# A minibinder against a bacterial DUF5615 protein

The binder covers a surface of a bacterial DUF5615 domain-containing protein where arginine-rich strands lie beside a largely nonpolar patch formed by helix and loop residues.

Target sequence: MKFLIDMPLSPTLSRWLTETGHDAVHASEVGLHAASDSKIIERARRETRTVVTADLDYPRLIAAAGSDSPSLILFRGGSWTEAGVRTRLAEILSALTEDEIQGSIITVDRDRVRRRRLPIA

Starting binder, 80 residues: SLAALRKRMKRAAIVFLVSQDYDPDSEEGKRLMNDPKFRAKMRNFIKREVPAAKDEALLNEIVDIVLKEFAAGQEKVPLQ

A model of the two together, with the target as the first chain:
Amino acid sequence: MKFLIDMPLSPTLSRWLTETGHDAVHASEVGLHAASDSKIIERARRETRTVVTADLDYPRLIAAAGSDSPSLILFRGGSWTEAGVRTRLAEILSALTEDEIQGSIITVDRDRVRRRRLPIA
Amino acid sequence: SLAALRKRMKRAAIVFLVSQDYDPDSEEGKRLMNDPKFRAKMRNFIKREVPAAKDEALLNEIVDIVLKEFAAGQEKVPLQ
């Protein structure tokens, strides 16, 4: 799968995804380190990348636009370690197919994962 | 049309709930569902996003529908 990792998450996550056979970039690696959330969303849509973030503004912006993309994986609740994010993401990628992740907002809490299909309506 | 207006109002209401990190299964979410202040914020957001949404009875109906149905638009993902 193709991923765009937002600035608050570690570049080590994109490296790990790449090592496990995915196409992942971190925002800092593609000149987006100071980019607005809208700019990151536009880039992810253009390149067909799933955004991985901890920022609640992403689901709001995607939903408000009435868009069916990009797909989003949102880590909620704070206090995630790098290893914790990686472990949870591995579990999600094992539990869901690419078709189930594409066109969805995946919300990740400590005790559960939830999926809502796009567009919001 | 009324159908198109209702659709835009429902979408605005869902966007508001997403923006508030609303969790219908939490104790806080159950409390907020019946909180007059929260419901008023929801109606006000709909009015800002959908200028044609002026009928207060319709606004209340849309808020009720969306709050009742928000959980149904989500799937739990079983993890091991």
């Amino acid at each position: 799968m193709k991923f765009l990792i937002d600035m608050p998450l570690s570049p080590t996550l994109s490296r790990w995804l790449t090592e496990t056979g995915h196409d992942a970039v971190h925002a800092s690696e593609v000149g987006l380190h100071a980019a607005s959330d809208s700019k990151i969303i536009e880039r992810a849509r253009r390149e067909t990348r799933t955004v991985v973030t901890a920022d609640l503004d992403y689901p709001r912006l995607i939903a408000a636009a009435g868009s069916d993309s990009p797909s989003l994986i949102l880590f909620r609740g704070g206090s995630w370690t790098e290893a914790g994010v990686r472990t949870r993401l591995a579990e999600i990628l094992s539990a869901l197919t690419e078709d189930e992740i594409q066109g969805s907002i995946i919300t990740v809490d400590r005790d559960r994962v939830r999926r809502r299909r796009l567009p919001i309506a | 049309s009324l159908a198109a207006l209702r659709k835009r109002m429902k979408r605005a209401a869902i966007v508001f709930l997403v923006s508030q990190d609303y969790d219908p299964d939490s104790e806080e979410g159950k409390r907020l569902m019946n909180d007059p202040k929260f419901r008023a914020k929801m109606r006000n957001f709909i009015k800002r996003e959908v200028p044609a949404a002026k009928d207060e009875a319709l606004l209340n109906e849309i808020v009720d529908i969306v709050l009742k149905e928000f959980a149904a638009g989500q799937e739990k993902v079983p993890l091991q």

All structures and effects on binding described here are computed predictions, not laboratory measurements.

In the starting binder, the first helix rests on target Ala63 and Ile120, and the following loop forms salt bridges with target Arg76, Arg112 and Arg114. The fourth helix and the tail run along the target strand from Val113 to Arg116. Each trial mutates the template, meaning the best design so far, and is compared with it.

## The binder's periphery

In trial 1, the model predicts that tyrosine in place of Phe45 leaves the interface about as strong as before. Neither ring makes steady contact with the target from this position in the third helix, so the added hydroxyl has no partner there. The template keeps phenylalanine.

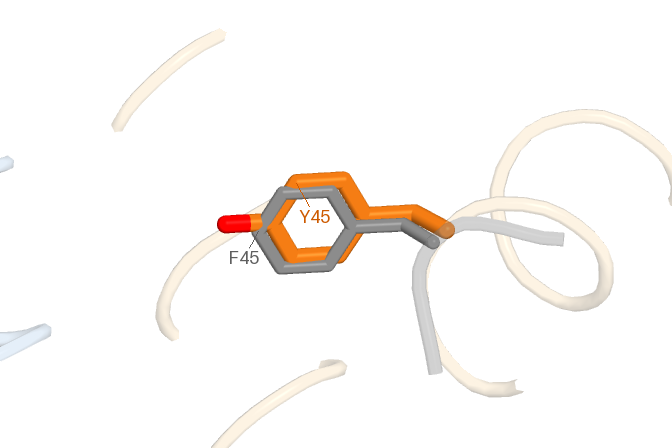
Tyrosine in place of binder Phe45, with the old side chain gray and the new one orange; target residues, blue in other close-ups, are too distant to draw. Dashes in these pictures mark polar contacts in a single prediction; the description keeps to bonds found in a majority of the models.

Trial 2 changes the binder by putting aspartate in place of Glu56, with no net effect on predicted binding. This fourth-helix side chain becomes shorter, keeps its charge and still has no steady target contact. Binder Glu75 gains packing against target Arg115, but the mutation is not retained.

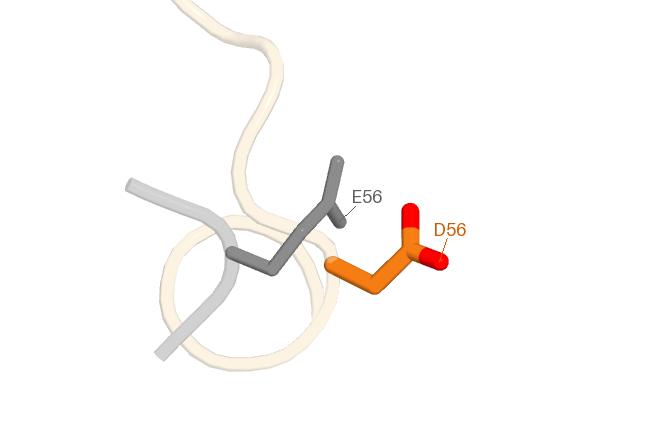
Aspartate in place of binder Glu56, with no target residue near enough to draw.

What serine in place of Asp25 does, in trial 3, is boost predicted binding. Neither residue at this loop position touches the target consistently, so the benefit may be indirect, perhaps through a resettling of the loop. Binder Asp21 gives up its salt bridge with target Arg76 but gains packing on Thr107 and a backbone hydrogen bond to Arg112, while binder Gln74 gains a hydrogen bond to target Arg116. Ser25 enters the template.

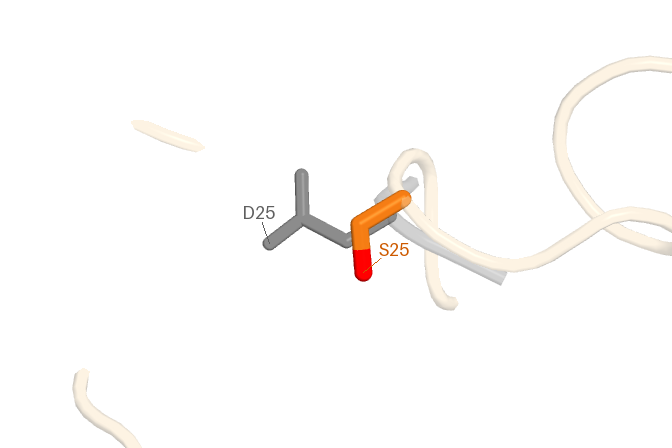
Serine in place of binder Asp25, with the old binder laid onto the new pose and no target residue close enough to show.

As for tyrosine in place of Glu28, in trial 4, the binder is predicted to bind about as well as before. Neither the acid nor the ring engages the target from the second helix. Binder Asp21 loses its packing on target Thr107 at no evident cost, and the template is unchanged.

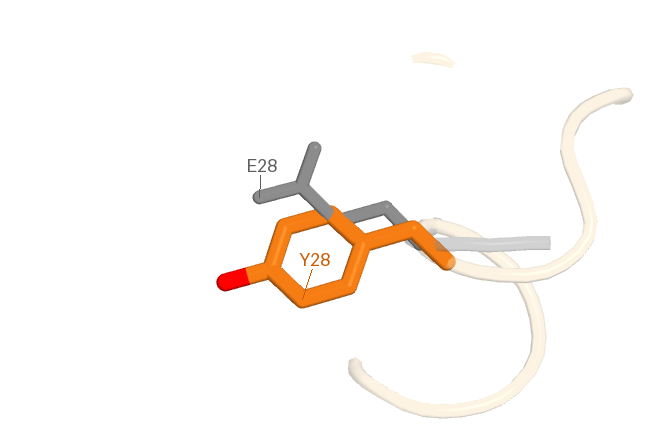
Tyrosine in place of binder Glu28, with no target residue within drawing distance.

In the presence of glycine in place of Ala52, in trial 5, modelled binding appears unaffected. The mutation removes a methyl group from a loop position that lacks steady target contact in either form. Alanine stays.

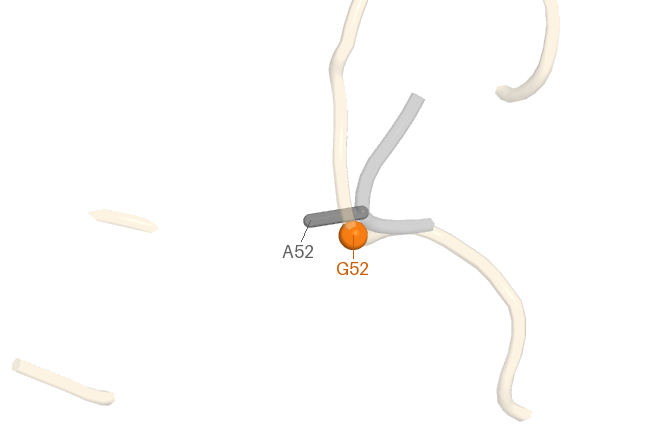
Glycine in place of binder Ala52, with no target residue near enough to appear.

## The first helix and the nonpolar patch

In trial 6, the model predicts that serine in place of Val18 weakens the interface. Valine only grazes target Ile105, Thr107 and Arg116. With serine, binder positions 18 and 20 form backbone hydrogen bonds to target Arg76, while binder Ser19 loses its own and Asp21 no longer lies against target Arg76 or Thr107. A small polar residue seems to rearrange the end of the helix unfavorably, and the template keeps valine.

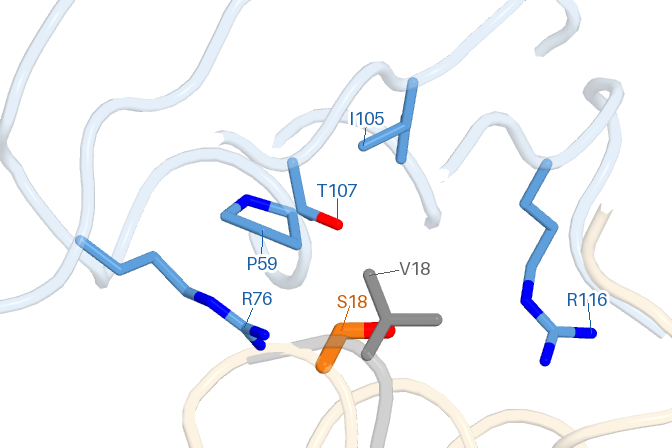
Serine in place of binder Val18, with target Pro59, Arg76, Ile105, Thr107 and Arg116.

Trial 7 puts methionine in place of Val15, and what follows is impaired predicted binding. Valine sits against target Pro59, Arg60 and Ile120; methionine keeps Pro59 and Ile120 but exchanges Arg60 for Ala63 and Ile105. Binder Arg11 also gains contact with target Gly66, and binder Asp21 leaves target Thr107. The contacts do not readily explain the loss, although a long, flexible side chain may cost more to hold in place. Valine is retained.

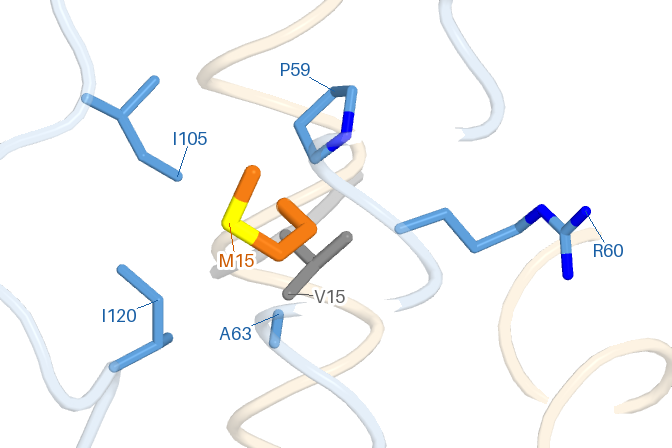
Methionine in place of binder Val15, among target Pro59, Arg60, Ala63, Ile105 and Ile120.

The effect of aspartate in place of Arg11, in trial 8, is to reduce predicted binding greatly. Arginine lies along target Ala63 and Ile120 and donates a hydrogen bond to the Ile120 backbone. Aspartate touches only target Ala121. It is probably too short to cover the same surface, and its carboxylate cannot donate that bond. The mutation is discarded.

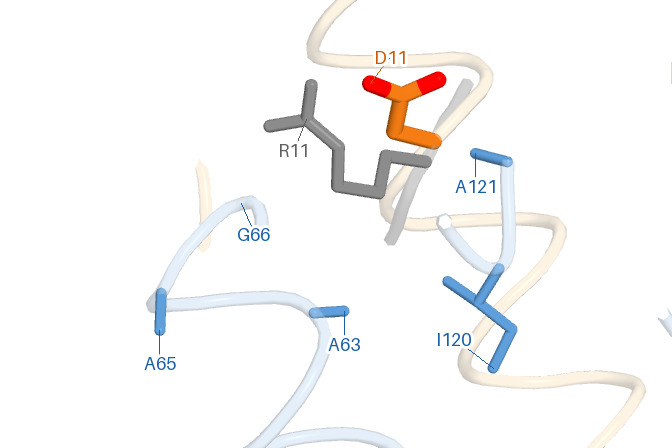
Aspartate in place of binder Arg11, with target Ala63, Ala65, Gly66, Ile120 and Ala121.

As for asparagine in place of both Arg11 and Gln80, in trial 9, the binder is expected to bind worse. Asn11 loses the arginine's packing and hydrogen bond and merely brushes target Ala63 and Ala121. At the binder's C-terminus, Asn80 gives up a faint contact with target Ser94. Position 11 is the likelier cause, although this trial does not separate the two. Neither mutation is kept.

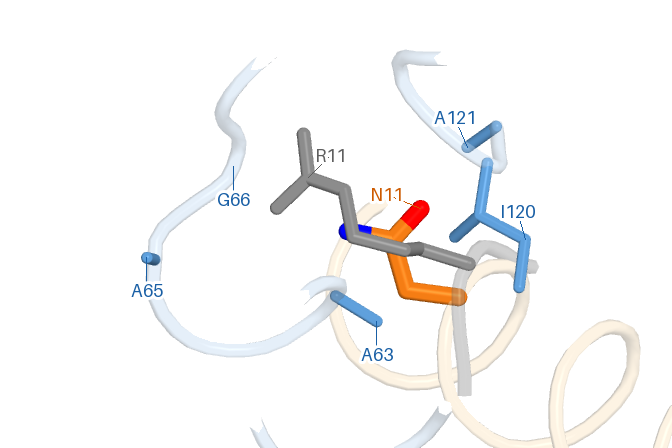
Asparagine in place of binder Arg11, near target Ala63, Gly66, Ile120 and Ala121.

With phenylalanine in place of Arg11, in trial 10, computed binding appears sharply diminished. The ring still meets target Ile120, but the hydrogen bond and the Ala63 contact are gone. Elsewhere, binder Gln74 gains packing on target Arg114 and binder Glu75 loses packing on target Arg115. Acidic, amide and aromatic replacements all fall short, suggesting that the site suits a long, flexible chain with a polar tip. Arg11 remains.

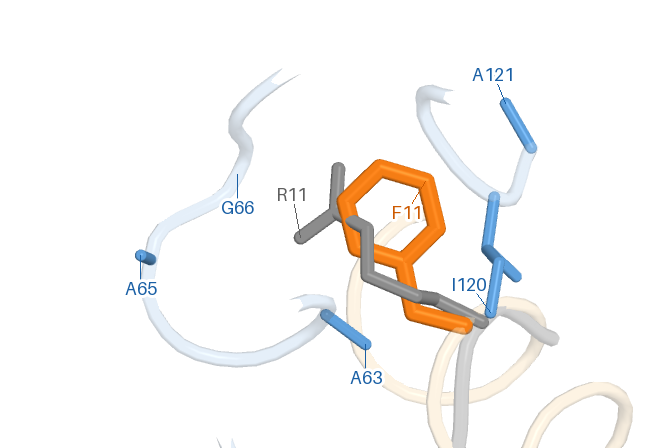
Phenylalanine in place of binder Arg11, beside target Ala63, Gly66, Ile120 and Ala121.

## The tail and the end of the first helix

In trial 11, the model predicts that tyrosine in place of Glu75, together with tryptophan in place of Val77, greatly weakens the interface. In the template, these tail residues pair backbone to backbone with target Arg115 and Val113, respectively. Glu75 also forms a salt bridge with Arg115, and Val77 nestles against target Leu96, Val113 and Arg114. The variant cannot be placed reliably on the target, so its contacts are unknown. Lost charge, added bulk or both could be responsible, and both mutations are dropped.

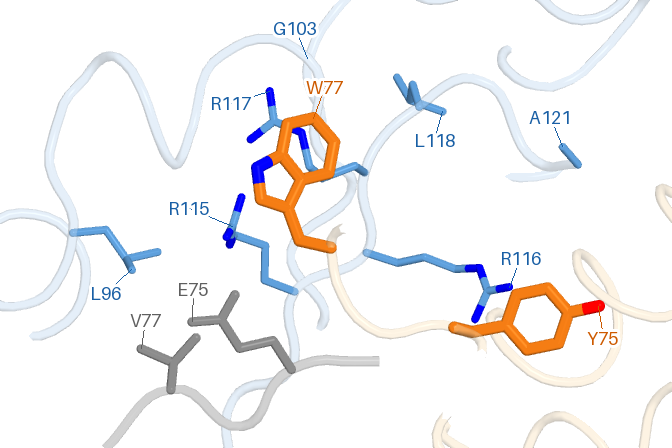
Tyrosine in place of binder Glu75 and tryptophan in place of Val77, laid onto the template's pose, with target residues including Leu96, Arg115, Arg116 and Arg117.

Trial 12 introduces tyrosine in place of Ser19, and no net effect on predicted binding follows. This first-helix position keeps its backbone hydrogen bond to target Arg76, while tyrosine adds packing on Leu56 and Pro59 and a hydrogen bond to the Leu56 backbone. Losses elsewhere may offset these gains. Binder Arg11, although now touching target Gly66, loses its hydrogen bond to Ile120, and binder Val15 and Asp21 lose packing on target Ile120 and Arg76, respectively. The template keeps serine.

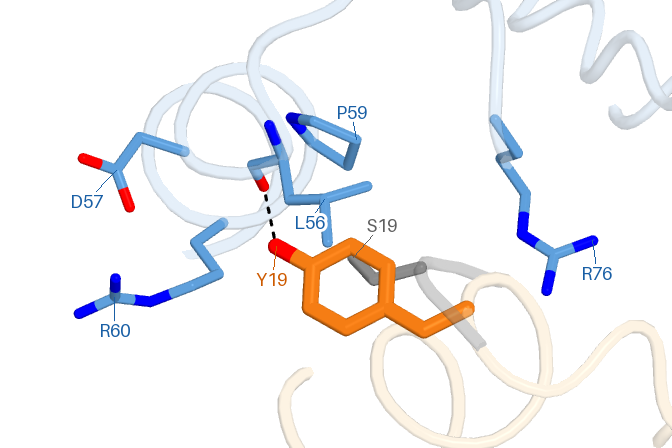
Tyrosine in place of binder Ser19, with target Leu56, Asp57, Pro59, Arg60 and Arg76.

What leucine in place of Glu75 does, in trial 13, is reduce predicted binding severely. Glutamate holds target Arg115 through backbone pairing, packing and a salt bridge, whereas the leucine variant has no dependable bound arrangement. Because leucine could in principle make the same backbone bond, the missing carboxylate is the likely cause. Losing Glu75 might thus explain trial 11 as well, leaving the effect of Trp77 unresolved. Glutamate stays.

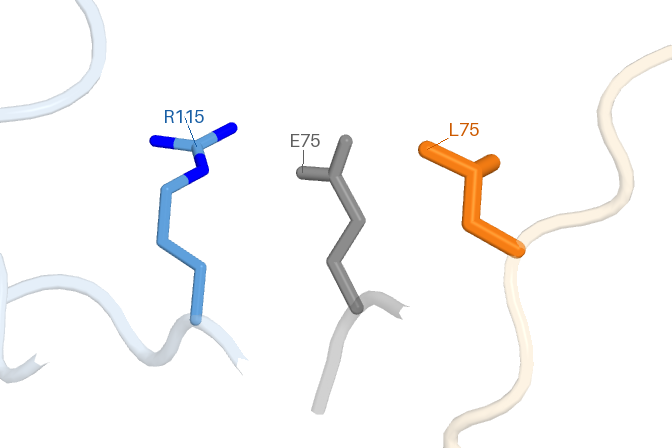
Leucine in place of binder Glu75, laid onto the template's pose beside target Arg115.

As for arginine in place of Val18, in trial 14, the binder is predicted to bind far worse. Valine lightly touches target Ile105, Thr107 and Arg116, and the model cannot settle on a position for the variant. A long cation may crowd this site and be repelled by the target's arginines. Together with the serine result, this suggests a preference for a compact nonpolar residue, and valine is kept.

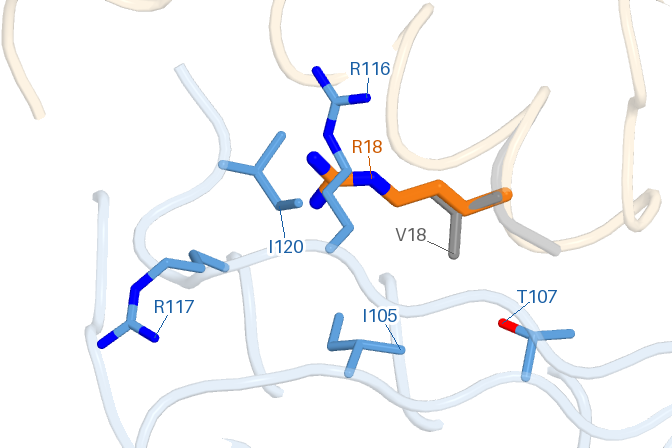
Arginine in place of binder Val18, laid onto the template's pose, with target Ile105, Thr107, Arg116, Arg117 and Ile120.

## Along the arginine-rich strand

In the presence of glutamine in place of Glu69 and serine in place of Gly73, in trial 15, predicted binding appears greatly enhanced. Both positions lie in the fourth helix. Gly73 only skims target Arg115 and Arg116, whereas serine forms a hydrogen bond to Arg116. Gln69 makes a faint contact with target Ala121, where glutamate has no steady partner.

The first helix's contacts also shift: binder Val15 gains packing on target Ala63 and Ala64, and binder Val18 on target Pro59, while binder Arg11 loses its packing on target Ala63 and Ile120 and its hydrogen bond to Ile120. The serine's bond and the valine packing plausibly contribute, but neither mutation can be credited alone. Both enter the template.

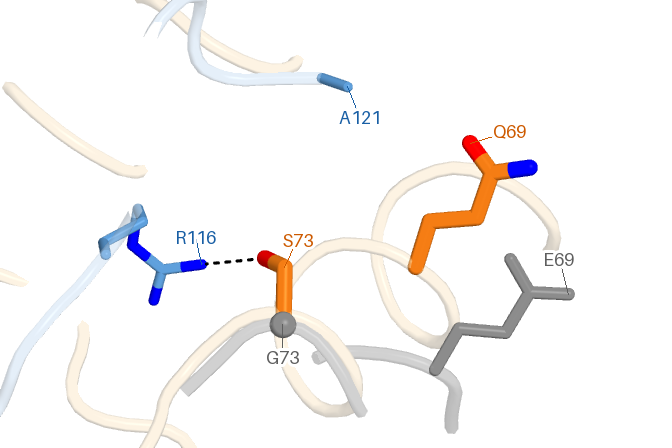
Glutamine in place of binder Glu69 and serine in place of Gly73, with target Arg116 and Ala121.

In trial 16, the model predicts that glutamine in place of Asp23 weakens the interface drastically. This loop aspartate forms salt bridges with target Arg112 and Arg114 and rests against the latter, despite the like charge of target Asp109 nearby. The glutamine variant yields no trustworthy placement. The salt bridges apparently outweigh any repulsion that a neutral amide would relieve, and Asp23 is retained.

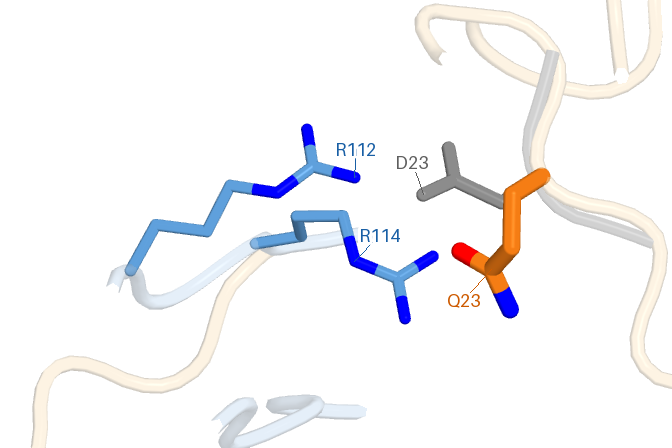
Glutamine in place of binder Asp23, laid onto the template's pose, with target Arg112 and Arg114.

Trial 17 alters the tail with aspartate in place of Leu79, and the predicted result is no net change in binding. Leucine leans on target Glu91 and Val113, whereas aspartate only just reaches target Asp111. Packing this close to the binder's end therefore seems to contribute little. The template keeps leucine.

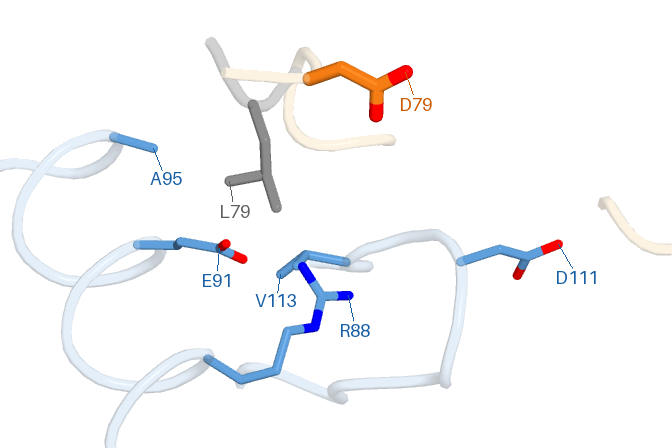
Aspartate in place of binder Leu79, with target Arg88, Glu91, Ala95, Asp111 and Val113.

What aspartate in place of Gln74 does, in trial 18, is essentially leave predicted binding as it was. Glutamine, at the start of the tail, hydrogen-bonds to target Arg114 and Arg116 and lies against Arg114. Aspartate forms salt bridges with both, and binder Glu75 picks up packing on target Arg115. The added attraction may be offset by the cost of stripping water from the charges. Glutamine stays.

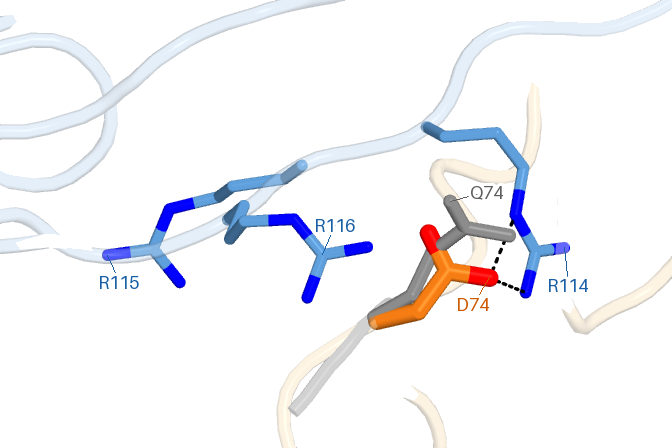
Aspartate in place of binder Gln74, facing target Arg114, Arg115 and Arg116.

As for isoleucine in place of Lys76, in trial 19, the binder is predicted to bind better. Lysine makes glancing contact with target Val113, and isoleucine makes similarly light contact with Arg112, Val113 and Arg114. Binder Asp21 gains a salt bridge with target Arg114 while nearing the like-charged Asp109. Binder Gln74 loses its hydrogen bond to that arginine, and binder Leu79 leaves target Glu91. The direct contacts explain little, but removing a positive charge near arginines may help, and a β-branched residue may favor an extended tail. Ile76 enters the template.

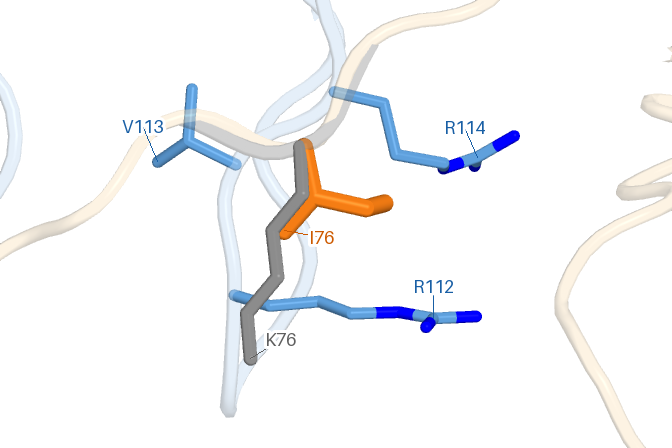
Isoleucine in place of binder Lys76, with target Arg112, Val113 and Arg114.

## The interface as a whole

The best design carries serine in place of Asp25, glutamine in place of Glu69, serine in place of Gly73 and isoleucine in place of Lys76. It is predicted to bind far better than the starting binder, and its interface is modelled with confidence.

Final binder: SLAALRKRMKRAAIVFLVSQDYDPSSEEGKRLMNDPKFRAKMRNFIKREVPAAKDEALLNEIVDIVLKQFAASQEIVPLQ

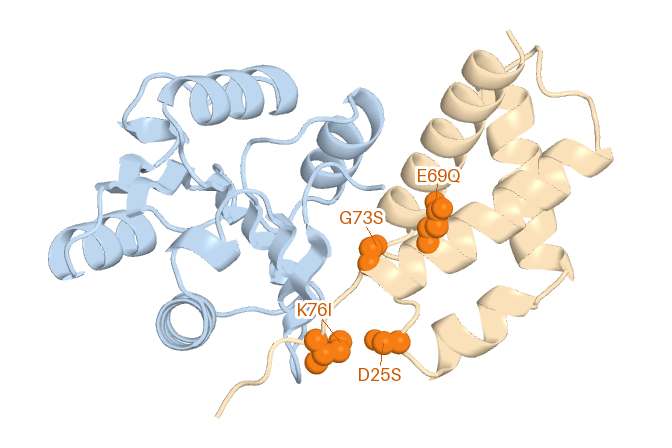
The final complex, with the target pale blue, the binder pale orange and the side chains that differ from the start as orange spheres.

The predictions favor a binder that meets the target's arginines with acids and hydrogen-bond acceptors. The clearest cases are binder Asp23, paired with target Arg112 and Arg114, and binder Glu75, paired with target Arg115. Binder position 74 accepts an amide or an acid. In the final model, binder Ser25 and Ser73 hydrogen-bond to target Arg112 and Arg116, although Ser73 is tested only alongside Gln69. Binder Phe70 and Val77 add packing and backbone bonds along the strand, and isoleucine is preferred to lysine at position 76.

On the nonpolar patch, the predictions favor compact hydrophobic residues at binder positions 15 and 18, alongside Ile14. They also favor arginine at position 11, which in the final model hydrogen-bonds to the backbones of target Ala63 and Ile120. They argue against neutralizing binder Asp23 or Glu75, exchanging Arg11 for a short or aromatic residue, lengthening Val15, or making Val18 polar or positively charged.